The binder covers a stretch of beta strands on an acyl-CoA thioesterase, along with neighbouring loops and the edge of a helix. This surface mixes aromatic and aliphatic side chains with charged groups and accessible backbone.

Target sequence: MPKEENMFGDIFGGWVMAHVDLAGGVEAMRYSRGRVATVAVNAFQFHQPVSSGDVVSFYARVLSVGRTSMTIAVEVYAERHPQNPVTVKVTEATLTYVAMGPDGNKRDVPRENA

Starting antibody Fv: VH: QVQLVQSGAEVKKPGESVKVSCKASGYTFTNHNMHWVRQAPGQGLEWMGWINPNDGVTQYNEKFKGRVTITADKSTSTAYMELSSLRSEDTAVYYCARLFLRTSYWGQGTTVTVSS VL: DIQMTQSPSSLSASVGDRVTITCKASQNINRFLAWYQQKPGKAPKLLISSASTLASGVPSRFSGSGSGTDFTLTISSLQPEDFATYFCQQDRDLRLTFGQGTKVEIK

Numbering is sequential along each chain, and binder residues are marked heavy or light. Structures and outcomes alike are computed, so each verdict reflects a modelled interface rather than an experiment. Each design is compared with the best so far, called the parent sequence.

## Design 1

Problem: What does heavy F100V + light D91Y, in the two CDR3 loops, do?

Solution: Predicted binding is about the same, so the parent sequence stays. Heavy Val100 loses the phenylalanine's contact with target Leu63, and light Tyr91 replaces a salt bridge to target Arg61 with packing. The new packing may offset the losses.

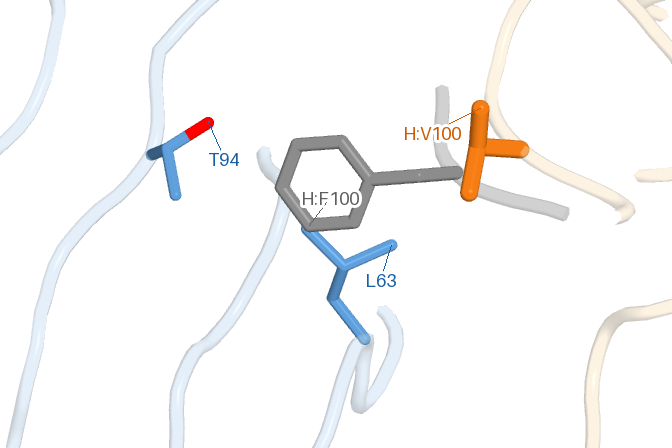
Heavy F100V near target Leu63 and Thr94, with the old side chain gray, the new one orange and target residues blue. The close-ups each come from a single predicted structure, whose polar contacts are dashed; the text follows the consensus of the predictions, so the two can differ.

## Design 2

Problem: How does heavy D55R + heavy F100G fare?

Solution: It ranks far lower, with no reliable bound structure. Heavy Asp55, in CDR-H2, normally touches target Gly66 and hydrogen-bonds to the backbone of target Arg67. An arginine there may be repelled, while glycine removes the ring covering target Leu63 and may loosen CDR-H3.

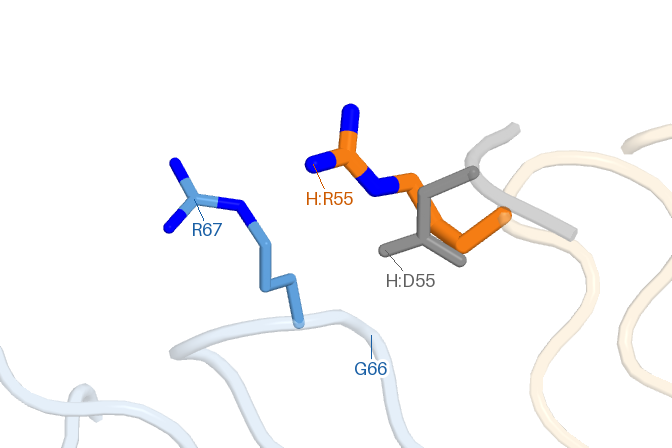
Heavy D55R beside target Gly66 and Arg67.

## Design 3

Problem: What follows from light F32M + light L94Q, in CDR-L1 and CDR-L3?

Solution: Computed binding goes down sharply, and the pose becomes uncertain. In the parent sequence, light Phe32 covers target Tyr59, Ala60 and Arg61, while light Leu94 covers target Val62, Leu63 and Ser64. Losing either the flat ring or the nonpolar leucine could spoil this fit.

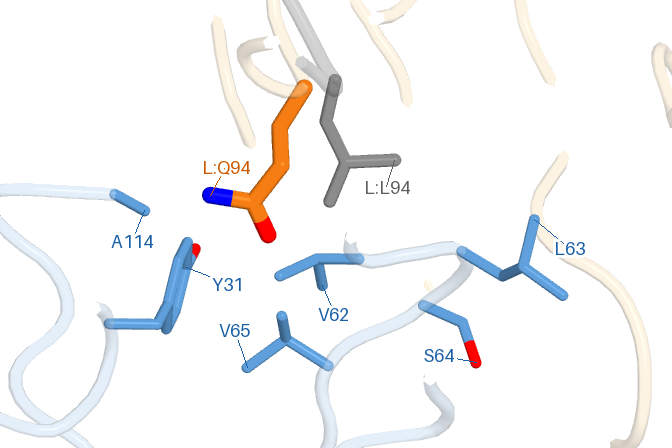
Light L94Q, overlaid on the earlier pose, near target Tyr31 and Val62 to Val65.

## Design 4

Problem: Does heavy N52Y + light R95K alter the ranking?

Solution: Hardly, and neither change is kept. In CDR-H2, heavy Asn52's hydrogen bond to the target Val65 backbone gives way to tyrosine packing against target Val65 and Gly66. Heavy Asn33 now bonds to that backbone, perhaps compensating. Light Lys95 only grazes target Asn113.

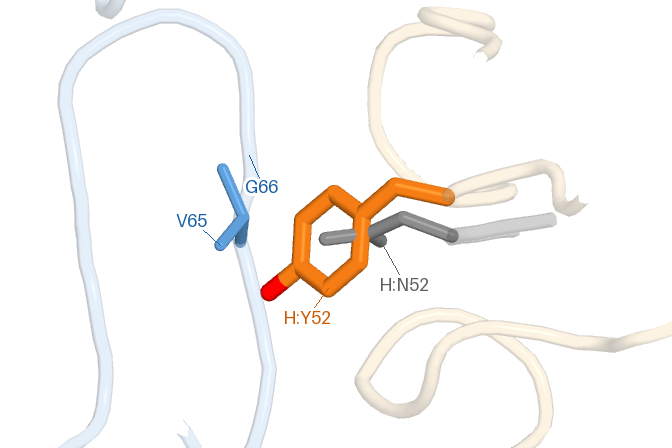
Heavy N52Y beside target Val65 and Gly66.

## Design 5

Problem: What is the effect of heavy N52Q + light T53I?

Solution: Predicted affinity decreases greatly, and no dependable pose emerges. Glutamine may disturb heavy Asn52's backbone hydrogen bond, or isoleucine may fit poorly in CDR-L2, where light Thr53 brushes target Lys89. The contacts do not settle the cause.

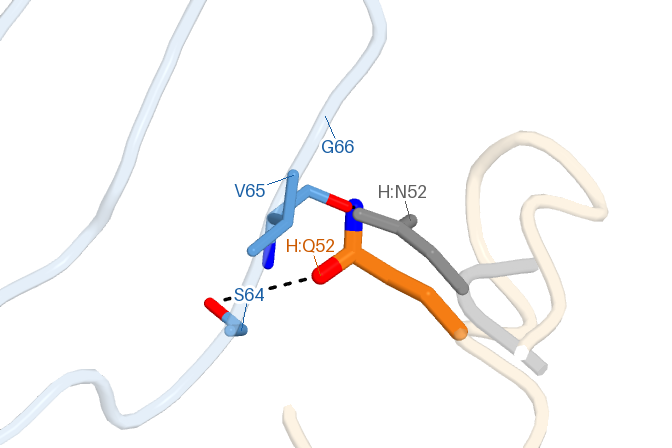
Heavy N52Q near target Ser64, Val65 and Gly66.

## Design 6

Problem: Where does heavy R102S + light N30E rank?

Solution: It ranks higher and becomes the parent sequence. In CDR-H3, heavy Arg102 forms a salt bridge with target Glu92 but sits near target Lys89; serine makes no lasting contact. Light Glu30 rests on target Tyr59, as asparagine does. Relief of charge repulsion may help, though neither change is tested alone.

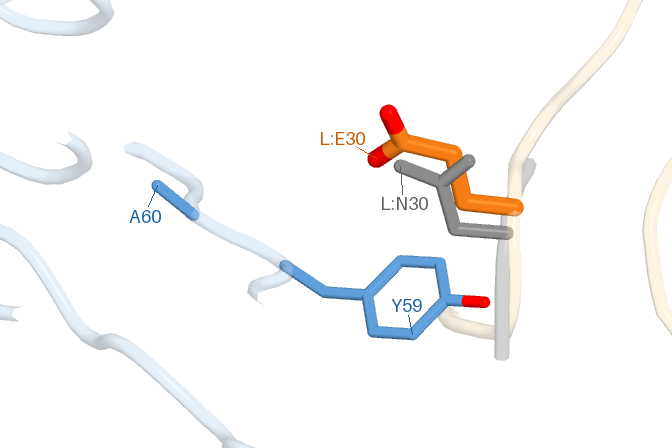
Light N30E beside target Tyr59 and Ala60.

## Design 7

Problem: What happens with light R31K + light L94Q?

Solution: Predicted binding is much weaker, and the binder cannot be placed reliably. The changes affect light Arg31, which lies against target Tyr59 and Tyr77, and light Leu94, which spans target Val62 to Val65. A second large drop involving light L94Q suggests that a polar amide suits this strand poorly.

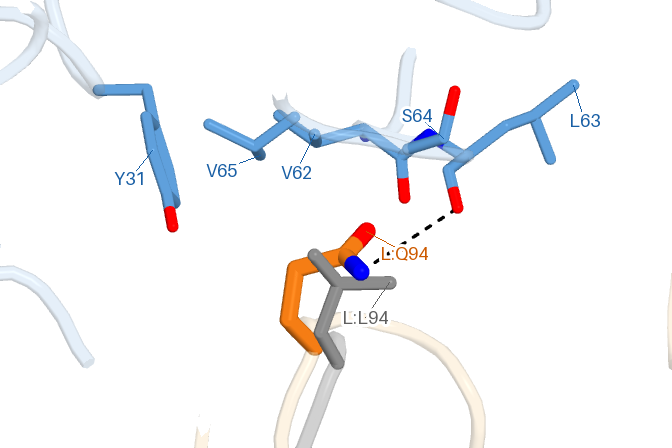
Light L94Q near target Tyr31 and Val62 to Val65.

## Design 8

Problem: How does heavy V57T + light R92Y compare?

Solution: Computed binding goes far down, leaving the pose unresolved. Tyrosine cannot reproduce light Arg92's salt bridge to target Glu27, though it removes a like charge near target Arg30. Threonine adds polarity where heavy Val57, in CDR-H2, meets target Gly66. Either change could be responsible.

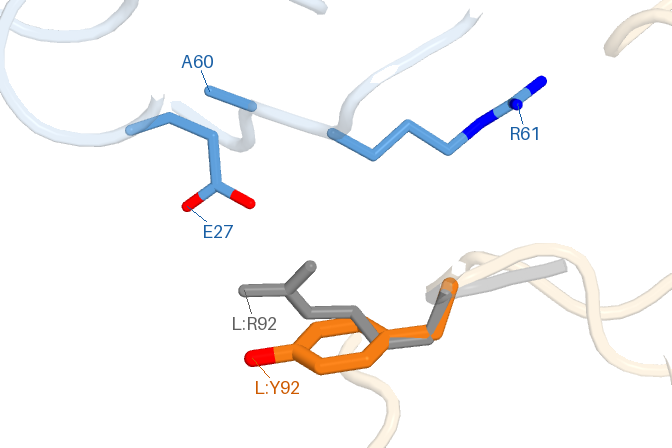
Light R92Y, overlaid on the earlier pose, near target Glu27, Ala60 and Arg61.

## Design 9

Problem: What comes of heavy V57S + light L94K?

Solution: The design ranks far lower and lacks a trustworthy pose. Polar side chains replace heavy Val57 against target Gly66 and light Leu94 along target Val62 to Val65. Lost hydrophobic packing at one or both sites is a plausible cause.

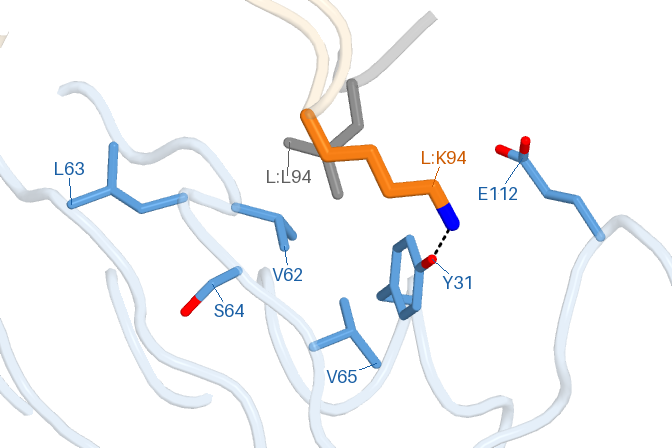
Light L94K near target Tyr31, Val62 to Val65 and Glu112.

## Design 10

Problem: How does predicted affinity respond to heavy D55E + heavy S104A?

Solution: It holds roughly steady, and the parent sequence stays. Heavy Glu55 preserves the negative charge, the contact with target Gly66 and the bond to the target Arg67 backbone, adding packing against that arginine. Heavy position 104 has no stable target contact either way.

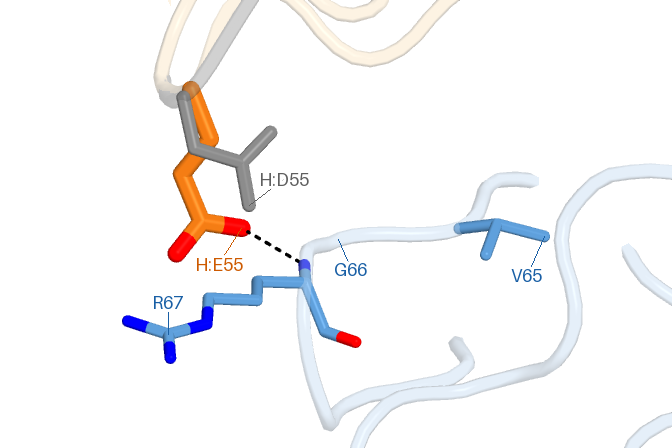
Heavy D55E beside target Val65, Gly66 and Arg67.

## Design 11

Problem: What does heavy F100Y + light D93R do?

Solution: Predicted binding is stronger, and both changes carry forward. Heavy Tyr100 keeps a ring on target Leu63, while light position 93 makes no persistent contact before or after. Elsewhere, light Arg31 gains a hydrogen bond to target Tyr77. The benefit may be indirect, since the changed residues' contacts do not explain it.

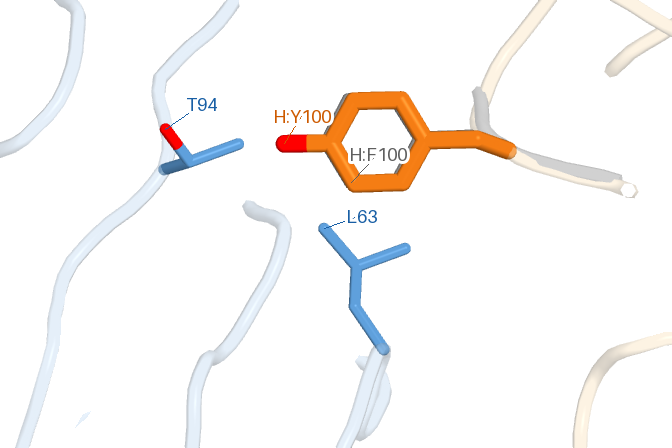
Heavy F100Y near target Leu63 and Thr94.

## Design 12

Problem: Where does heavy N52Q + heavy D55E rank?

Solution: It is about level with the parent sequence and is not kept. Heavy Gln52 loses the backbone bond and merely skims target Val65 and Gly66, while heavy Glu55 still bonds to target Arg67. Glutamine is tolerated here, which casts suspicion on light T53I in Design 5, although the backgrounds differ.

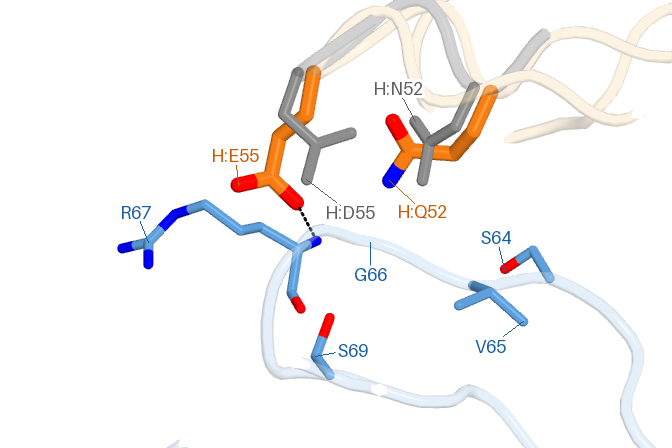
Heavy N52Q + heavy D55E near target Ser64 to Arg67.

## Design 13

Problem: What follows from heavy D55E + light R31K?

Solution: Computed binding barely moves, so neither change is adopted. Heavy Glu55 again holds the target Arg67 backbone. Light Lys31 stays against target Tyr59 and Tyr77 but loses the hydrogen bond to the latter. This tolerance points toward light L94Q as the liability in Design 7.

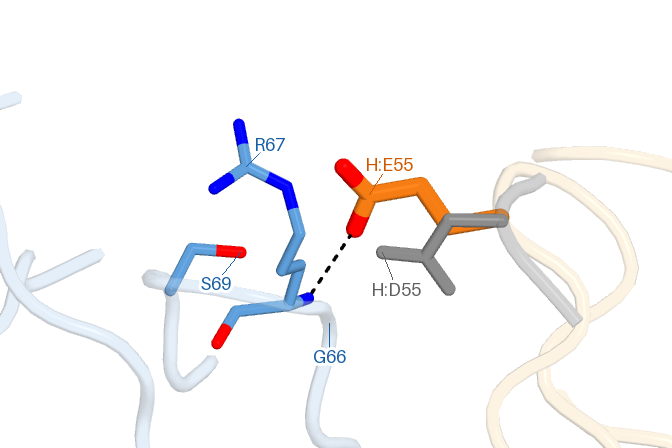
Heavy D55E beside target Gly66, Arg67 and Ser69.

## Design 14

Problem: How does heavy Y100W + light L94R fare?

Solution: Predicted affinity decreases. Heavy Trp100 reaches target Ser64 as well as Leu63. Light Arg94 retains target Val62 and Leu63, trades Val65 for Tyr31 and bonds to the Leu63 backbone, while light Arg31 loses its bond to target Tyr77. The added contacts may not repay the cost of burying a charge or fitting a larger ring.

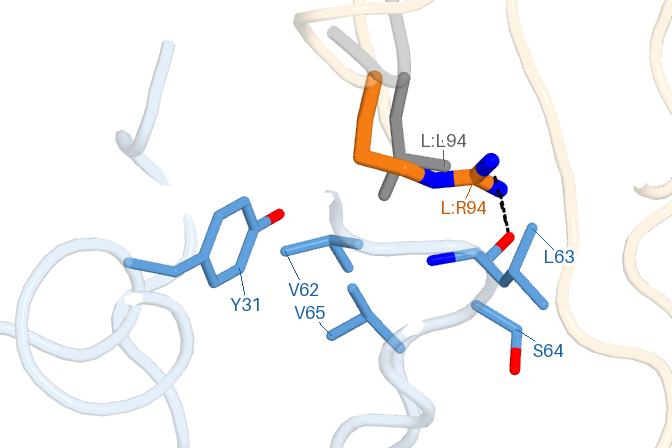
Light L94R near target Tyr31 and Val62 to Val65.

## Design 15

Problem: What happens with heavy N52Q + light R92S?

Solution: Predicted binding is far weaker, with no credible pose. Since heavy Gln52 is tolerated in Design 12, the likelier cause is the loss of light Arg92 and its salt bridge to target Glu27, a loss shared with Design 8.

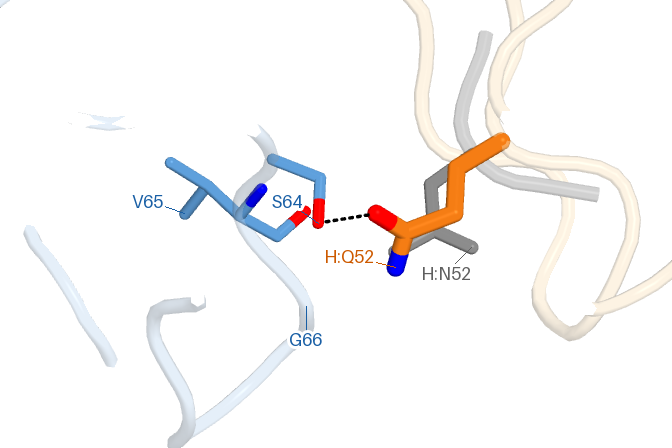
Heavy N52Q beside target Ser64, Val65 and Gly66.

## Design 16

Problem: What is the effect of heavy V57I + light T53S?

Solution: The ranking is essentially unchanged, and the parent sequence stays. Heavy Ile57 extends valine's contact with target Gly66 to Arg67 and Arg111, without evident benefit. Light Ser53, like threonine, scarcely reaches target Lys89.

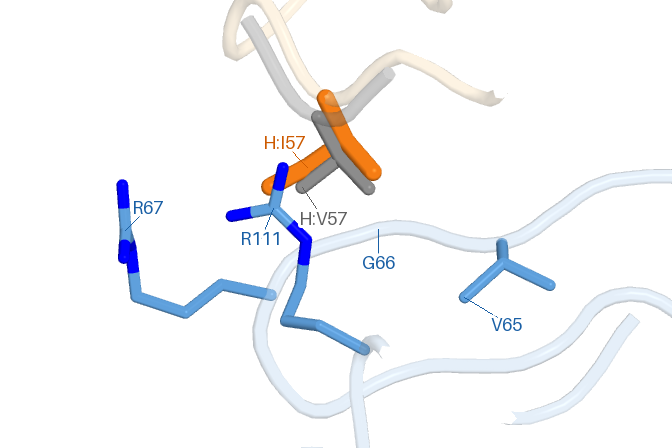
Heavy V57I near target Gly66, Arg67 and Arg111.

## Design 17

Problem: What comes of heavy H32Y + heavy N33L, both in CDR-H1?

Solution: Computed binding goes up, and both changes are kept. Heavy Leu33 takes over asparagine's contact with target Ser64, while heavy position 32 remains without a stable contact. Nearby, heavy Trp50 meets target Val65, heavy Val57 reaches target Arg67 and heavy Thr58 hydrogen-bonds to target Arg111, although light Leu94 leaves target Val65. The pair may help seat CDR-H2.

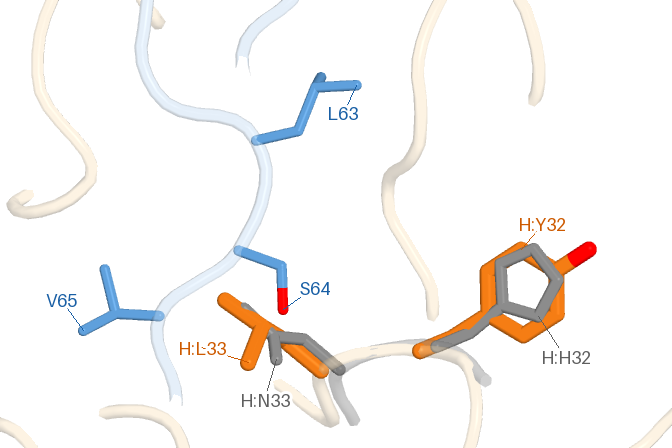
Heavy H32Y + heavy N33L near target Leu63, Ser64 and Val65.

## What the predictions favor

Design 17 is the best overall, ranking far above the start with a confidently predicted interface. It carries heavy H32Y + N33L + F100Y + R102S and light N30E + D93R.

Final sequence: VH: QVQLVQSGAEVKKPGESVKVSCKASGYTFTNYLMHWVRQAPGQGLEWMGWINPNDGVTQYNEKFKGRVTITADKSTSTAYMELSSLRSEDTAVYYCARLYLSTSYWGQGTTVTVSS VL: DIQMTQSPSSLSASVGDRVTITCKASQNIERFLAWYQQKPGKAPKLLISSASTLASGVPSRFSGSGSGTDFTLTISSLQPEDFATYFCQQDRRLRLTFGQGTKVEIK

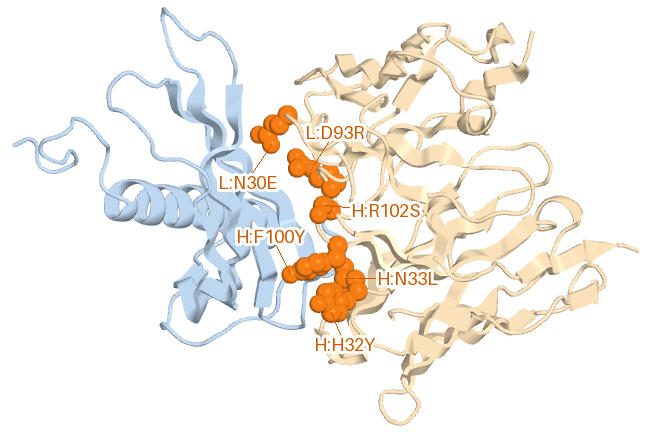
The final complex, with the target pale blue, the binder pale orange and side chains that differ from the start as orange spheres.

Because the changes come in pairs, preferences at single positions are inferences. The predictions favor covering the target strand from Tyr59 to Val65 with aromatic and nonpolar side chains: light Phe32 and Leu94, and heavy Leu33, Trp50, Tyr100 and Leu101. Around this core, they favor light Arg92 opposite target Glu27, an acidic residue at heavy 55 by the target Arg67 backbone, and valine or isoleucine at heavy 57. Light 31 accepts arginine or lysine, and heavy 52 can tolerate losing its hydrogen bond.

The clearest things to avoid are a polar or charged residue at light 94 and the replacement of light Arg92, since every such design has weaker predicted binding. More tentatively, the predictions disfavor arginine at heavy 55 or 102, close to the target's own positive charges.